# An antibody Fv against TnpV protein

This largely helical site on TnpV protein mixes aromatic and aliphatic side chains with charged and polar ones. A binder has to cover the greasy surfaces while leaving each nearby charge with a partner or access to water.

Target sequence: MSDKINSTGQILPDVRYTDDPEELRLLKKPIGKWGRMWQDWIESTYPGEVDIYVMAAKWQIIPRQIDEKAEKRWFELDELYHRDNPRPSNDFNEILQWETACKLWVENLILKEIIFVRYDVEL

Starting Fv: VH: QITLKESGPTLVKPTQTLTLTCTFSGFSLSTSVPLDSWIRQPPGKALEWLASIFYSDIRRNNPSLKSRLTVTKDTSKNQVVLTMTNMDPVDTATYYCAREINGFPNVETSSIWGQGTLVTVSS VL: DIQMTQSPSSLSTSVGDRVTITCRASQDVYNFLAWYQQKPGKAPKLLIYAADNLQSGVASRFSGSGSGTDFTFTISSLQPEDVATYFCQQDIGGTWTFGQGTKLEIK

Backbone model:
């Protein structure tokens, strides 16, 4: 990606560019809902820490790591739920309640384990 | 059915390090995702959370005591250990361990506490 | 840190009365709120989890409601065995914060 240099002092050269191949892979995707939820939570609860993540060049990386961790964990927990908590019946309303309960249980655990978390960074 | 028991010294001198062990018995972990916590209650006062450790080994400490606390677990022994440095008479309290079991939504979430152990900090 | 403000601090009322205890969080805790009962010399006992879910084995006269920052705990008809201290607890952000408690007594 070429640098955007502006006489008004806007875009600087790509100084936050990383050489880490894994981080480069992550940056190819936009931040998803889980990563954005983490960013919003940090901004509202620990606003002074945002600058620390930015200075460590992790503000764009961590939410993308969170997206991947949360998606992987979601499938693991969803599979666990259905394996150990069998389908209740053929009744549409009971099936809907069963799937809604799965979603809420999985989301609650992901929020506690992955989203509402402060991550250590090195400067 | 799970039972929890706190063990360790009941009398500690100022500046010493307190080590408490929580031992779990009578439970299978095959379908649950436990969260283990240490909580204390000074005589006649409110409960104060100390530290937690997730089944995924993620750890959380009370920010006001953060540098003094270490929580670890040994799943092969069914134990969670709290270490608290630089004890002071104001740390005199009943210390509890507790386990939150985040079962499926149609299987209750439970919070199981040990009986507590009184730790007195005096010369 | 998330602070939990609980009110009233104490309450004296009659058997059969409705009891209401409130808890306010200093910031959004979603539904990550629990209610506990503690009798003297005993460990706390969970009554309500996730704001409004009754723990199994707990009498149906106990209930909880609310989300976000404002939560309510209710005993629909007070019984003599309900004399205890009640407190709320939040567990978002990997930290736990307890309310200061409400001491419930019978006249």
């Amino acid at each position: 990606m070429s640098d955007k240099i502006n006489s008004t002092g806007q875009i600087l050269p790509d100084v936050r560019y990383t050489d880490d191949p894994e981080e480069l892979r992550l940056l190819k995707k936009p931040i998803g809902k889980w990563g954005r939820m983490w960013q919003d939570w940090i901004e509202s609860t620990y606003p002074g820490e945002v600058d620390i993540y930015v200075m460590a060049a992790k503000w764009q990386i961590i939410p993308r790591q969170i997206d991947e961790k949360a998606e992987k964990r979601w499938f693991e927990l969803d599979e666990l739920y259905h394996r150990d908590n069998p389908r209740p019946s053929n009744d549409f309303n009971e099936i809907l309640q069963w799937e809604t309960a799965c979603k809420l249980w999985v989301e609650n655990l992901i929020l506690k384990e992955i989203i509402f978390v402060r991550y250590d960074v090195e400067l | 059915q799970i039972t929890l028991k706190e063990s360790g010294p009941t009398l500690v001198k100022p500046t010493q390090t307190l080590t408490l062990t929580c031992t779990f018995s009578g439970f299978s972990l095959s379908t649950s995702v436990p969260l283990d916590s240490w909580i204390r209650q000074p005589p006649g006062k409110a409960l104060e959370w100390l530290a937690s450790i997730f089944y995924s080994d993620i750890r959380r400490n009370n920010p006001s005591l953060k540098s003094r606390l270490t929580v670890t677990k040994d799943t092969s022994k069914n134990q969670v250990v709290l270490t608290m440095t630089n004890m002071d008479p104001v740390d005199t309290a009943t210390y509890y361990c507790a386990r939150e079991i985040n079962g499926f939504p149609n299987v209750e979430t439970s919070s199981i506490w040990g009986q507590g152990t009184l730790v007195t900090v005096s010369s | 840190d998330i602070q939990m403000t609980q009110s009233p601090s104490s309450l004296s009322t009659s058997v059969g009365d409705r009891v209401t205890i409130t808890c306010r969080a200093s910031q959004d805790v979603y539904n990550f709120l629990a209610w506990y009962q503690q009798k003297p010399g005993k460990a706390p006992k969970l009554l309500i989890y996730a704001a409004d879910n009754l723990q199994s084995g707990v009498a149906s006269r106990f209930s909880g409601s609310g989300s976000g920052t404002d939560f309510t705990f209710t005993i629909s008809s007070l019984q003599p065995e309900d004399v205890a201290t009640y407190f709320c607890q939040q567990d978002i952000g990997g930290t736990w914060t307890f309310g200061q408690g409400t001491k419930l007594e019978i006249k």

All structures and binding outcomes here are computer predictions, not measurements. HC and LC mark the binder's heavy and light chains, each numbered sequentially. Every variant is compared with the template, the best design so far.

## The loops around target Lys112

Would you estimate that isoleucine in place of LC Phe32 improves, impairs or maintains binding?

Result: It likely impairs binding severely. In the template, this CDR-L1 ring lies against target Asn108, Leu111, Lys112 and Phe116. The variant cannot be placed reliably on the target, which suggests that this patch depends on phenylalanine's particular fit.

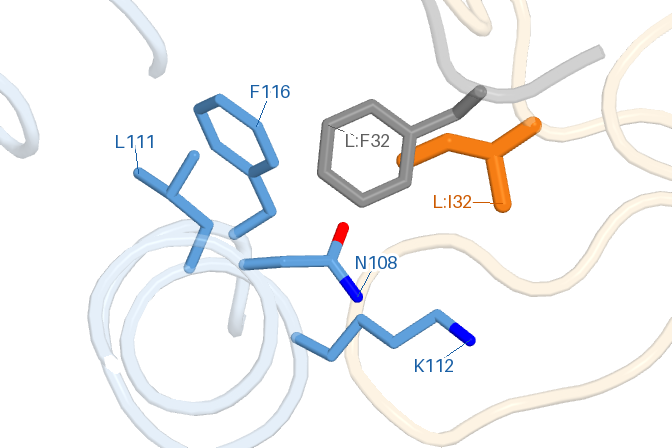
Isoleucine (orange) in place of LC Phe32 (gray), with target Asn108, Leu111, Lys112 and Phe116 in blue. Throughout, dashed lines are the polar contacts of just the one model drawn; the text follows the consensus of the predictions, so the two can differ.

How does aspartate in place of HC Asn102 affect recognition of the target?

Result: Predicted recognition suffers greatly. This CDR-H3 asparagine touches target Leu109 and hydrogen-bonds through its backbone to target Trp105, whereas the variant has no dependable binding geometry. Aspartate is similar in shape, so the cost may lie in bringing a charge to a hydrophobic surface.

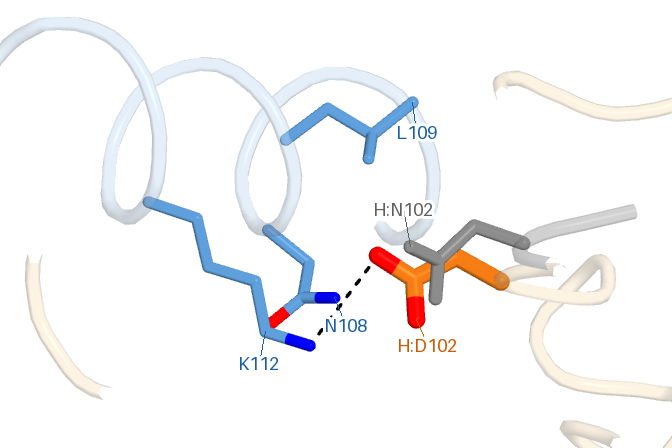
Aspartate in place of HC Asn102, with target Asn108, Leu109 and Lys112.

Up, down or flat: binding with leucine in place of HC Glu108?

Result: Predicted binding is sharply up. The CDR-H3 glutamate has no stable partner on the target, while leucine rests against target Leu104 and Asn108. Trading a carboxylate for a hydrocarbon plausibly makes this surface easier to bury.

The binder also repositions. HC Ser32 meets target Leu80, and HC Pro34 meets target Trp105 and Leu109. Meanwhile HC Val33 and Asn102 leave target Leu109, and the latter loses its backbone bond to target Trp105. This variant becomes the template.

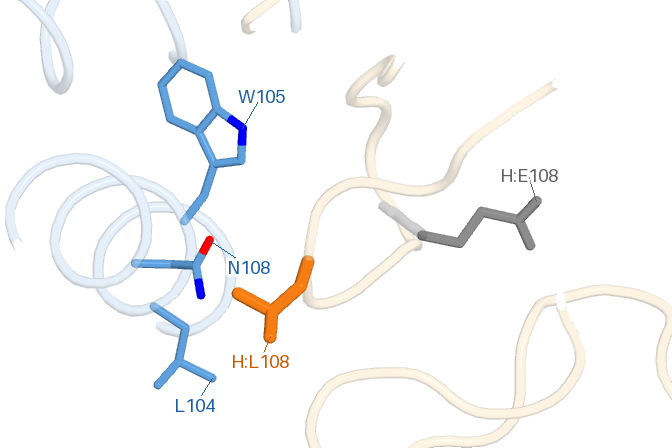
Leucine in place of HC Glu108, with target Leu104, Trp105 and Asn108, and the old binder overlaid on the new pose.

Does tyrosine in place of HC Ser111 improve binding?

Result: No, a regression is predicted. Serine at this CDR-H3 position makes no lasting target contact. Tyrosine hydrogen-bonds to target Lys112, but HC Leu108 comes away from target Leu104, and the new bond may not repay that lost packing. The template keeps serine.

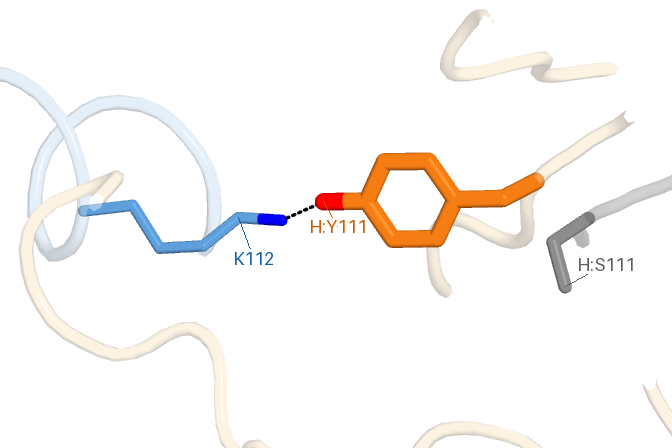
Tyrosine in place of HC Ser111, with target Lys112.

Is tyrosine in place of LC Gly93 likely to improve, impair or maintain binding?

Result: It is expected to impair binding badly. This CDR-L3 glycine only grazes target Lys112 and Phe116, yet with tyrosine no convincing complex emerges. The loop may lack room for a ring, or may need a backbone shape that glycine allows.

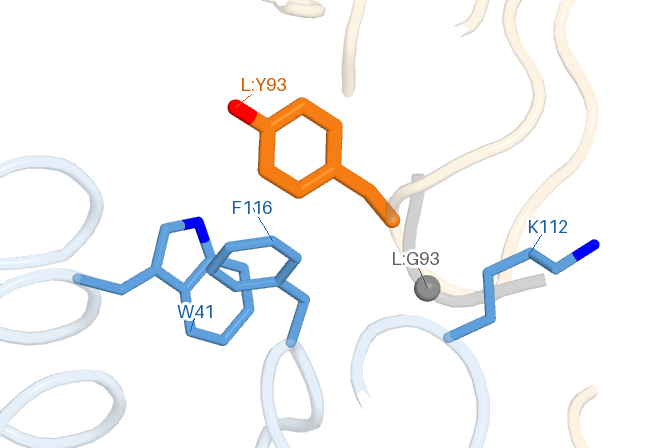
Tyrosine in place of LC Gly93, with target Trp41, Lys112 and Phe116.

## The contacts of CDR-H2, CDR-H1 and CDR-L1

What does tyrosine in place of HC Phe54 do to recognition?

Result: Modelled recognition suffers heavily. The CDR-H2 phenylalanine leans on target Glu113, while the variant's placement is uncertain. Tyrosine adds only a hydroxyl, so a polar group seems unwelcome here.

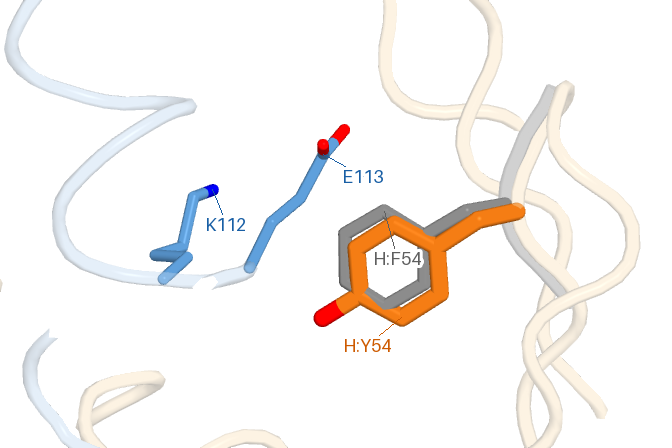
Tyrosine in place of HC Phe54, overlaid on the template's pose, with target Lys112 and Glu113.

Does binding go up, go down or stay flat with tyrosine in place of HC Thr31?

Result: Computed binding goes far down. Threonine in CDR-H1 just brushes target Asp84, and tyrosine makes fuller contact with it. However, the binder shifts: HC Val33 and Asn102 regain their starting contacts, while HC Ser32 leaves target Leu80 and HC Pro34 leaves target Trp105 and Leu109. The bulky ring appears to undo much of the rearrangement that came with HC Leu108.

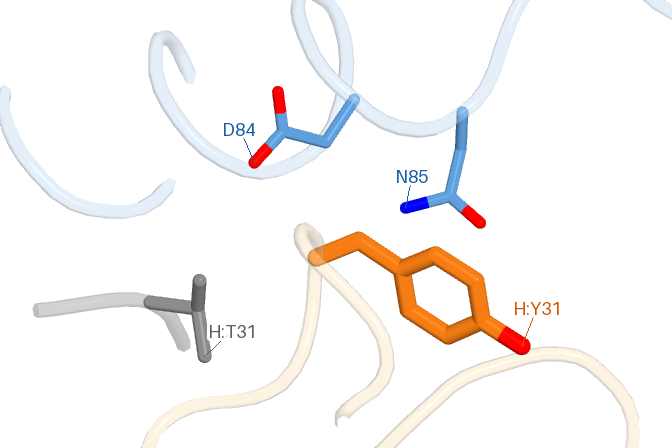
Tyrosine in place of HC Thr31, with target Asp84 and Asn85, and the old binder overlaid on the new pose.

Is tyrosine in place of LC Phe32 an improvement?

Result: No, it is a large predicted regression. The ring keeps target Phe116 but loses target Asn108, Leu111 and Lys112. Elsewhere, HC Ser32 trades target Leu80 for Trp105, HC Ser56 gains a hydrogen bond to target Glu113, and HC Phe104 loses its hold on target Asn85. Taken with the isoleucine variant, this suggests that the position needs a ring without a polar tip.

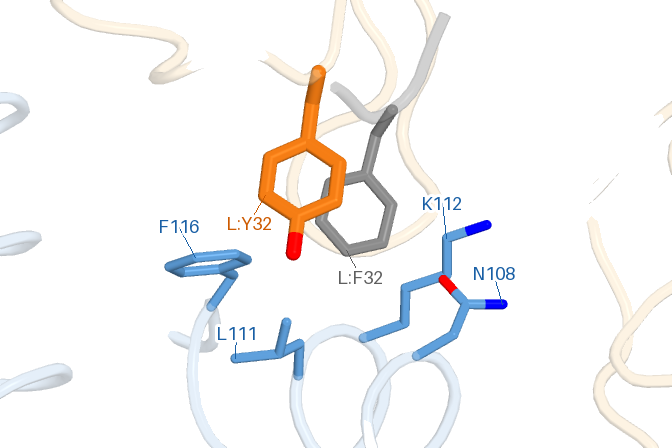
Tyrosine in place of LC Phe32, with target Asn108, Leu111, Lys112 and Phe116.

Would you expect asparagine in place of HC Phe54 to improve, impair or maintain binding?

Result: It likely impairs binding greatly. Asparagine scarcely reaches target Glu113, where the ring rests in the template, and the binder moves. HC Val33 gains target Trp105 and HC Tyr55 gains target Arg73, but HC Ser32 loses target Leu80 and HC Pro34 loses target Trp105 and Leu109. Both polar replacements fare poorly, so phenylalanine's nonpolar bulk probably helps seat the loop.

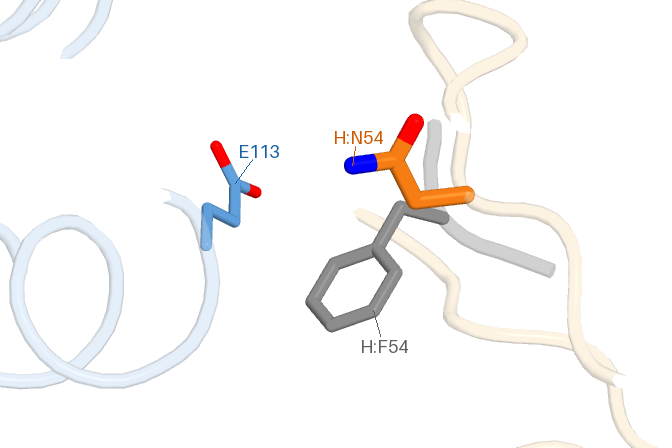
Asparagine in place of HC Phe54, with target Glu113.

How does recognition respond to isoleucine in place of HC Ser30?

Result: Predicted recognition suffers severely. This CDR-H1 residue is peripheral either way: serine skims target Arg83, and isoleucine skims target Asp84. The harm may be indirect, since HC Phe104 loses its backbone hydrogen bond to target Asn85 and its contact with target Pro88.

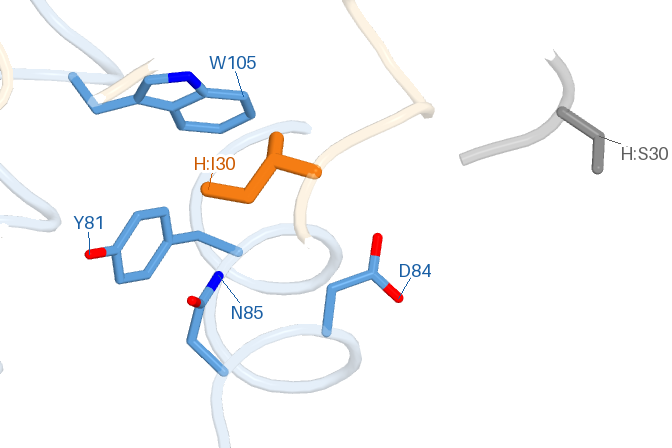
Isoleucine in place of HC Ser30, with target Tyr81, Asp84, Asn85 and Trp105, and the old binder overlaid on the new pose.

Up, down or flat: binding with arginine in place of LC Tyr30?

Result: Modelled binding is steeply down. The CDR-L1 tyrosine spans target Trp41 and Phe116. Arginine retains only the latter, and HC Pro34 also slips off target Trp105. A flexible, charged side chain seems a poor substitute for a ring among these aromatics.

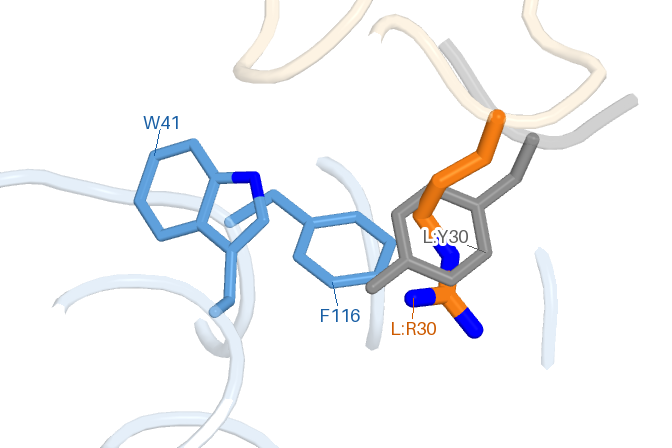
Arginine in place of LC Tyr30, with target Trp41 and Phe116.

## The HC loops along the target helices

Does asparagine in place of HC Gly103 improve binding?

Result: Yes, an improvement is predicted. Either residue at this CDR-H3 position makes only glancing contact with target Asn85, and the mutation costs HC Ser32 its contact with target Leu80. The contacts do not explain the gain. HC Asn103 joins HC Leu108 in the template.

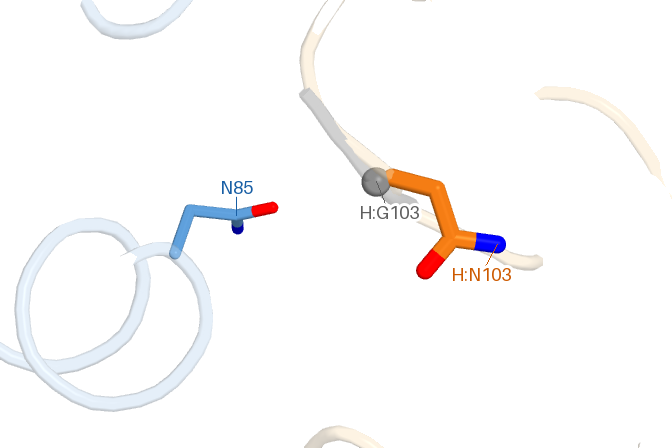
Asparagine in place of HC Gly103, with target Asn85.

What is your estimate for serine in place of HC Ile58: does it improve, impair or maintain binding?

Result: It likely improves binding. The CDR-H2 isoleucine hardly meets target Glu113, whereas serine sits against it and forms a hydrogen bond. A small hydroxyl donor plausibly suits the carboxylate better than a branched hydrocarbon does. HC Ser32 also regains target Leu80, and the backbones of LC Gly94 and target Lys112 form a hydrogen bond. The mutation is carried forward.

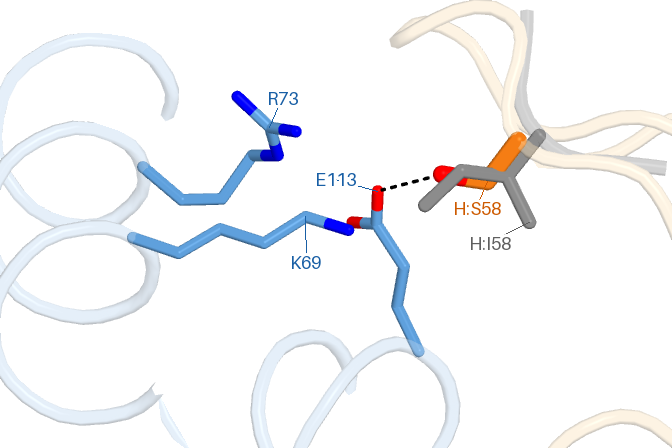
Serine in place of HC Ile58, with target Lys69, Arg73 and Glu113.

What effect does isoleucine in place of HC Pro34 have on recognition?

Result: Computed recognition suffers greatly. Both residues contact target Trp105 and Leu109. With isoleucine, though, HC Ser32 loses its backbone hydrogen bond to target Asp84, and HC Asn102 loses its packing against target Tyr81 and its bond to target Asn85. Proline's rigidity may hold CDR-H1 in a shape that supports these neighbours.

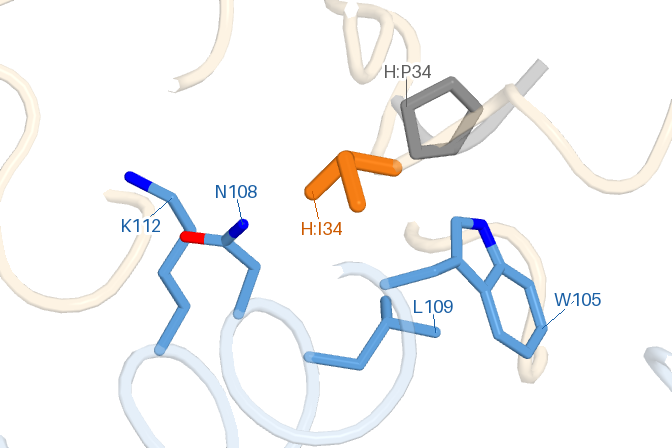
Isoleucine in place of HC Pro34, with target Trp105, Asn108, Leu109 and Lys112, and the old binder overlaid on the new pose.

## The whole interface

The best design combines HC Ser58, Asn103 and Leu108, and is predicted to bind far better than the starting Fv.

Its sequence: VH: QITLKESGPTLVKPTQTLTLTCTFSGFSLSTSVPLDSWIRQPPGKALEWLASIFYSDSRRNNPSLKSRLTVTKDTSKNQVVLTMTNMDPVDTATYYCAREINNFPNVLTSSIWGQGTLVTVSS VL: DIQMTQSPSSLSTSVGDRVTITCRASQDVYNFLAWYQQKPGKAPKLLIYAADNLQSGVASRFSGSGSGTDFTFTISSLQPEDVATYFCQQDIGGTWTFGQGTKLEIK

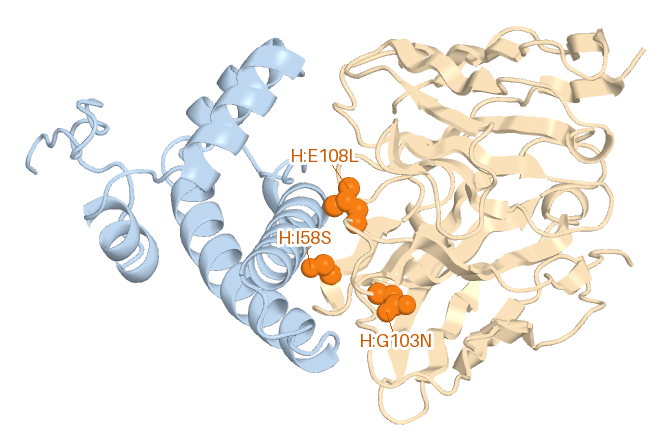
The final complex, with the target pale blue, the binder pale orange and the mutated side chains as orange spheres.

The predictions favor nonpolar packing on the target's hydrophobic surfaces: HC Leu108 against target Leu104, HC Pro34 against target Trp105 and Leu109, and LC Phe32 and Tyr30 around target Phe116. At target Glu113, they favor the plain ring of HC Phe54 alongside a small donor, HC Ser58. They also prefer HC Asn103 to glycine, for unclear reasons.

In the modelled complex, HC Glu100 and LC Asp91 form salt bridges with target Lys112, and HC Phe104 nestles among target Pro88, Trp98 and Ala101, although no variant tests these positions.

The predictions disfavor polar replacements for HC Phe54 or LC Phe32, removal of the CDR-L1 rings or HC Pro34, and a negative charge in place of HC Asn102. They also disfavor added bulk at HC Ser30, HC Thr31, HC Ser111 and LC Gly93, even where it brings a new contact.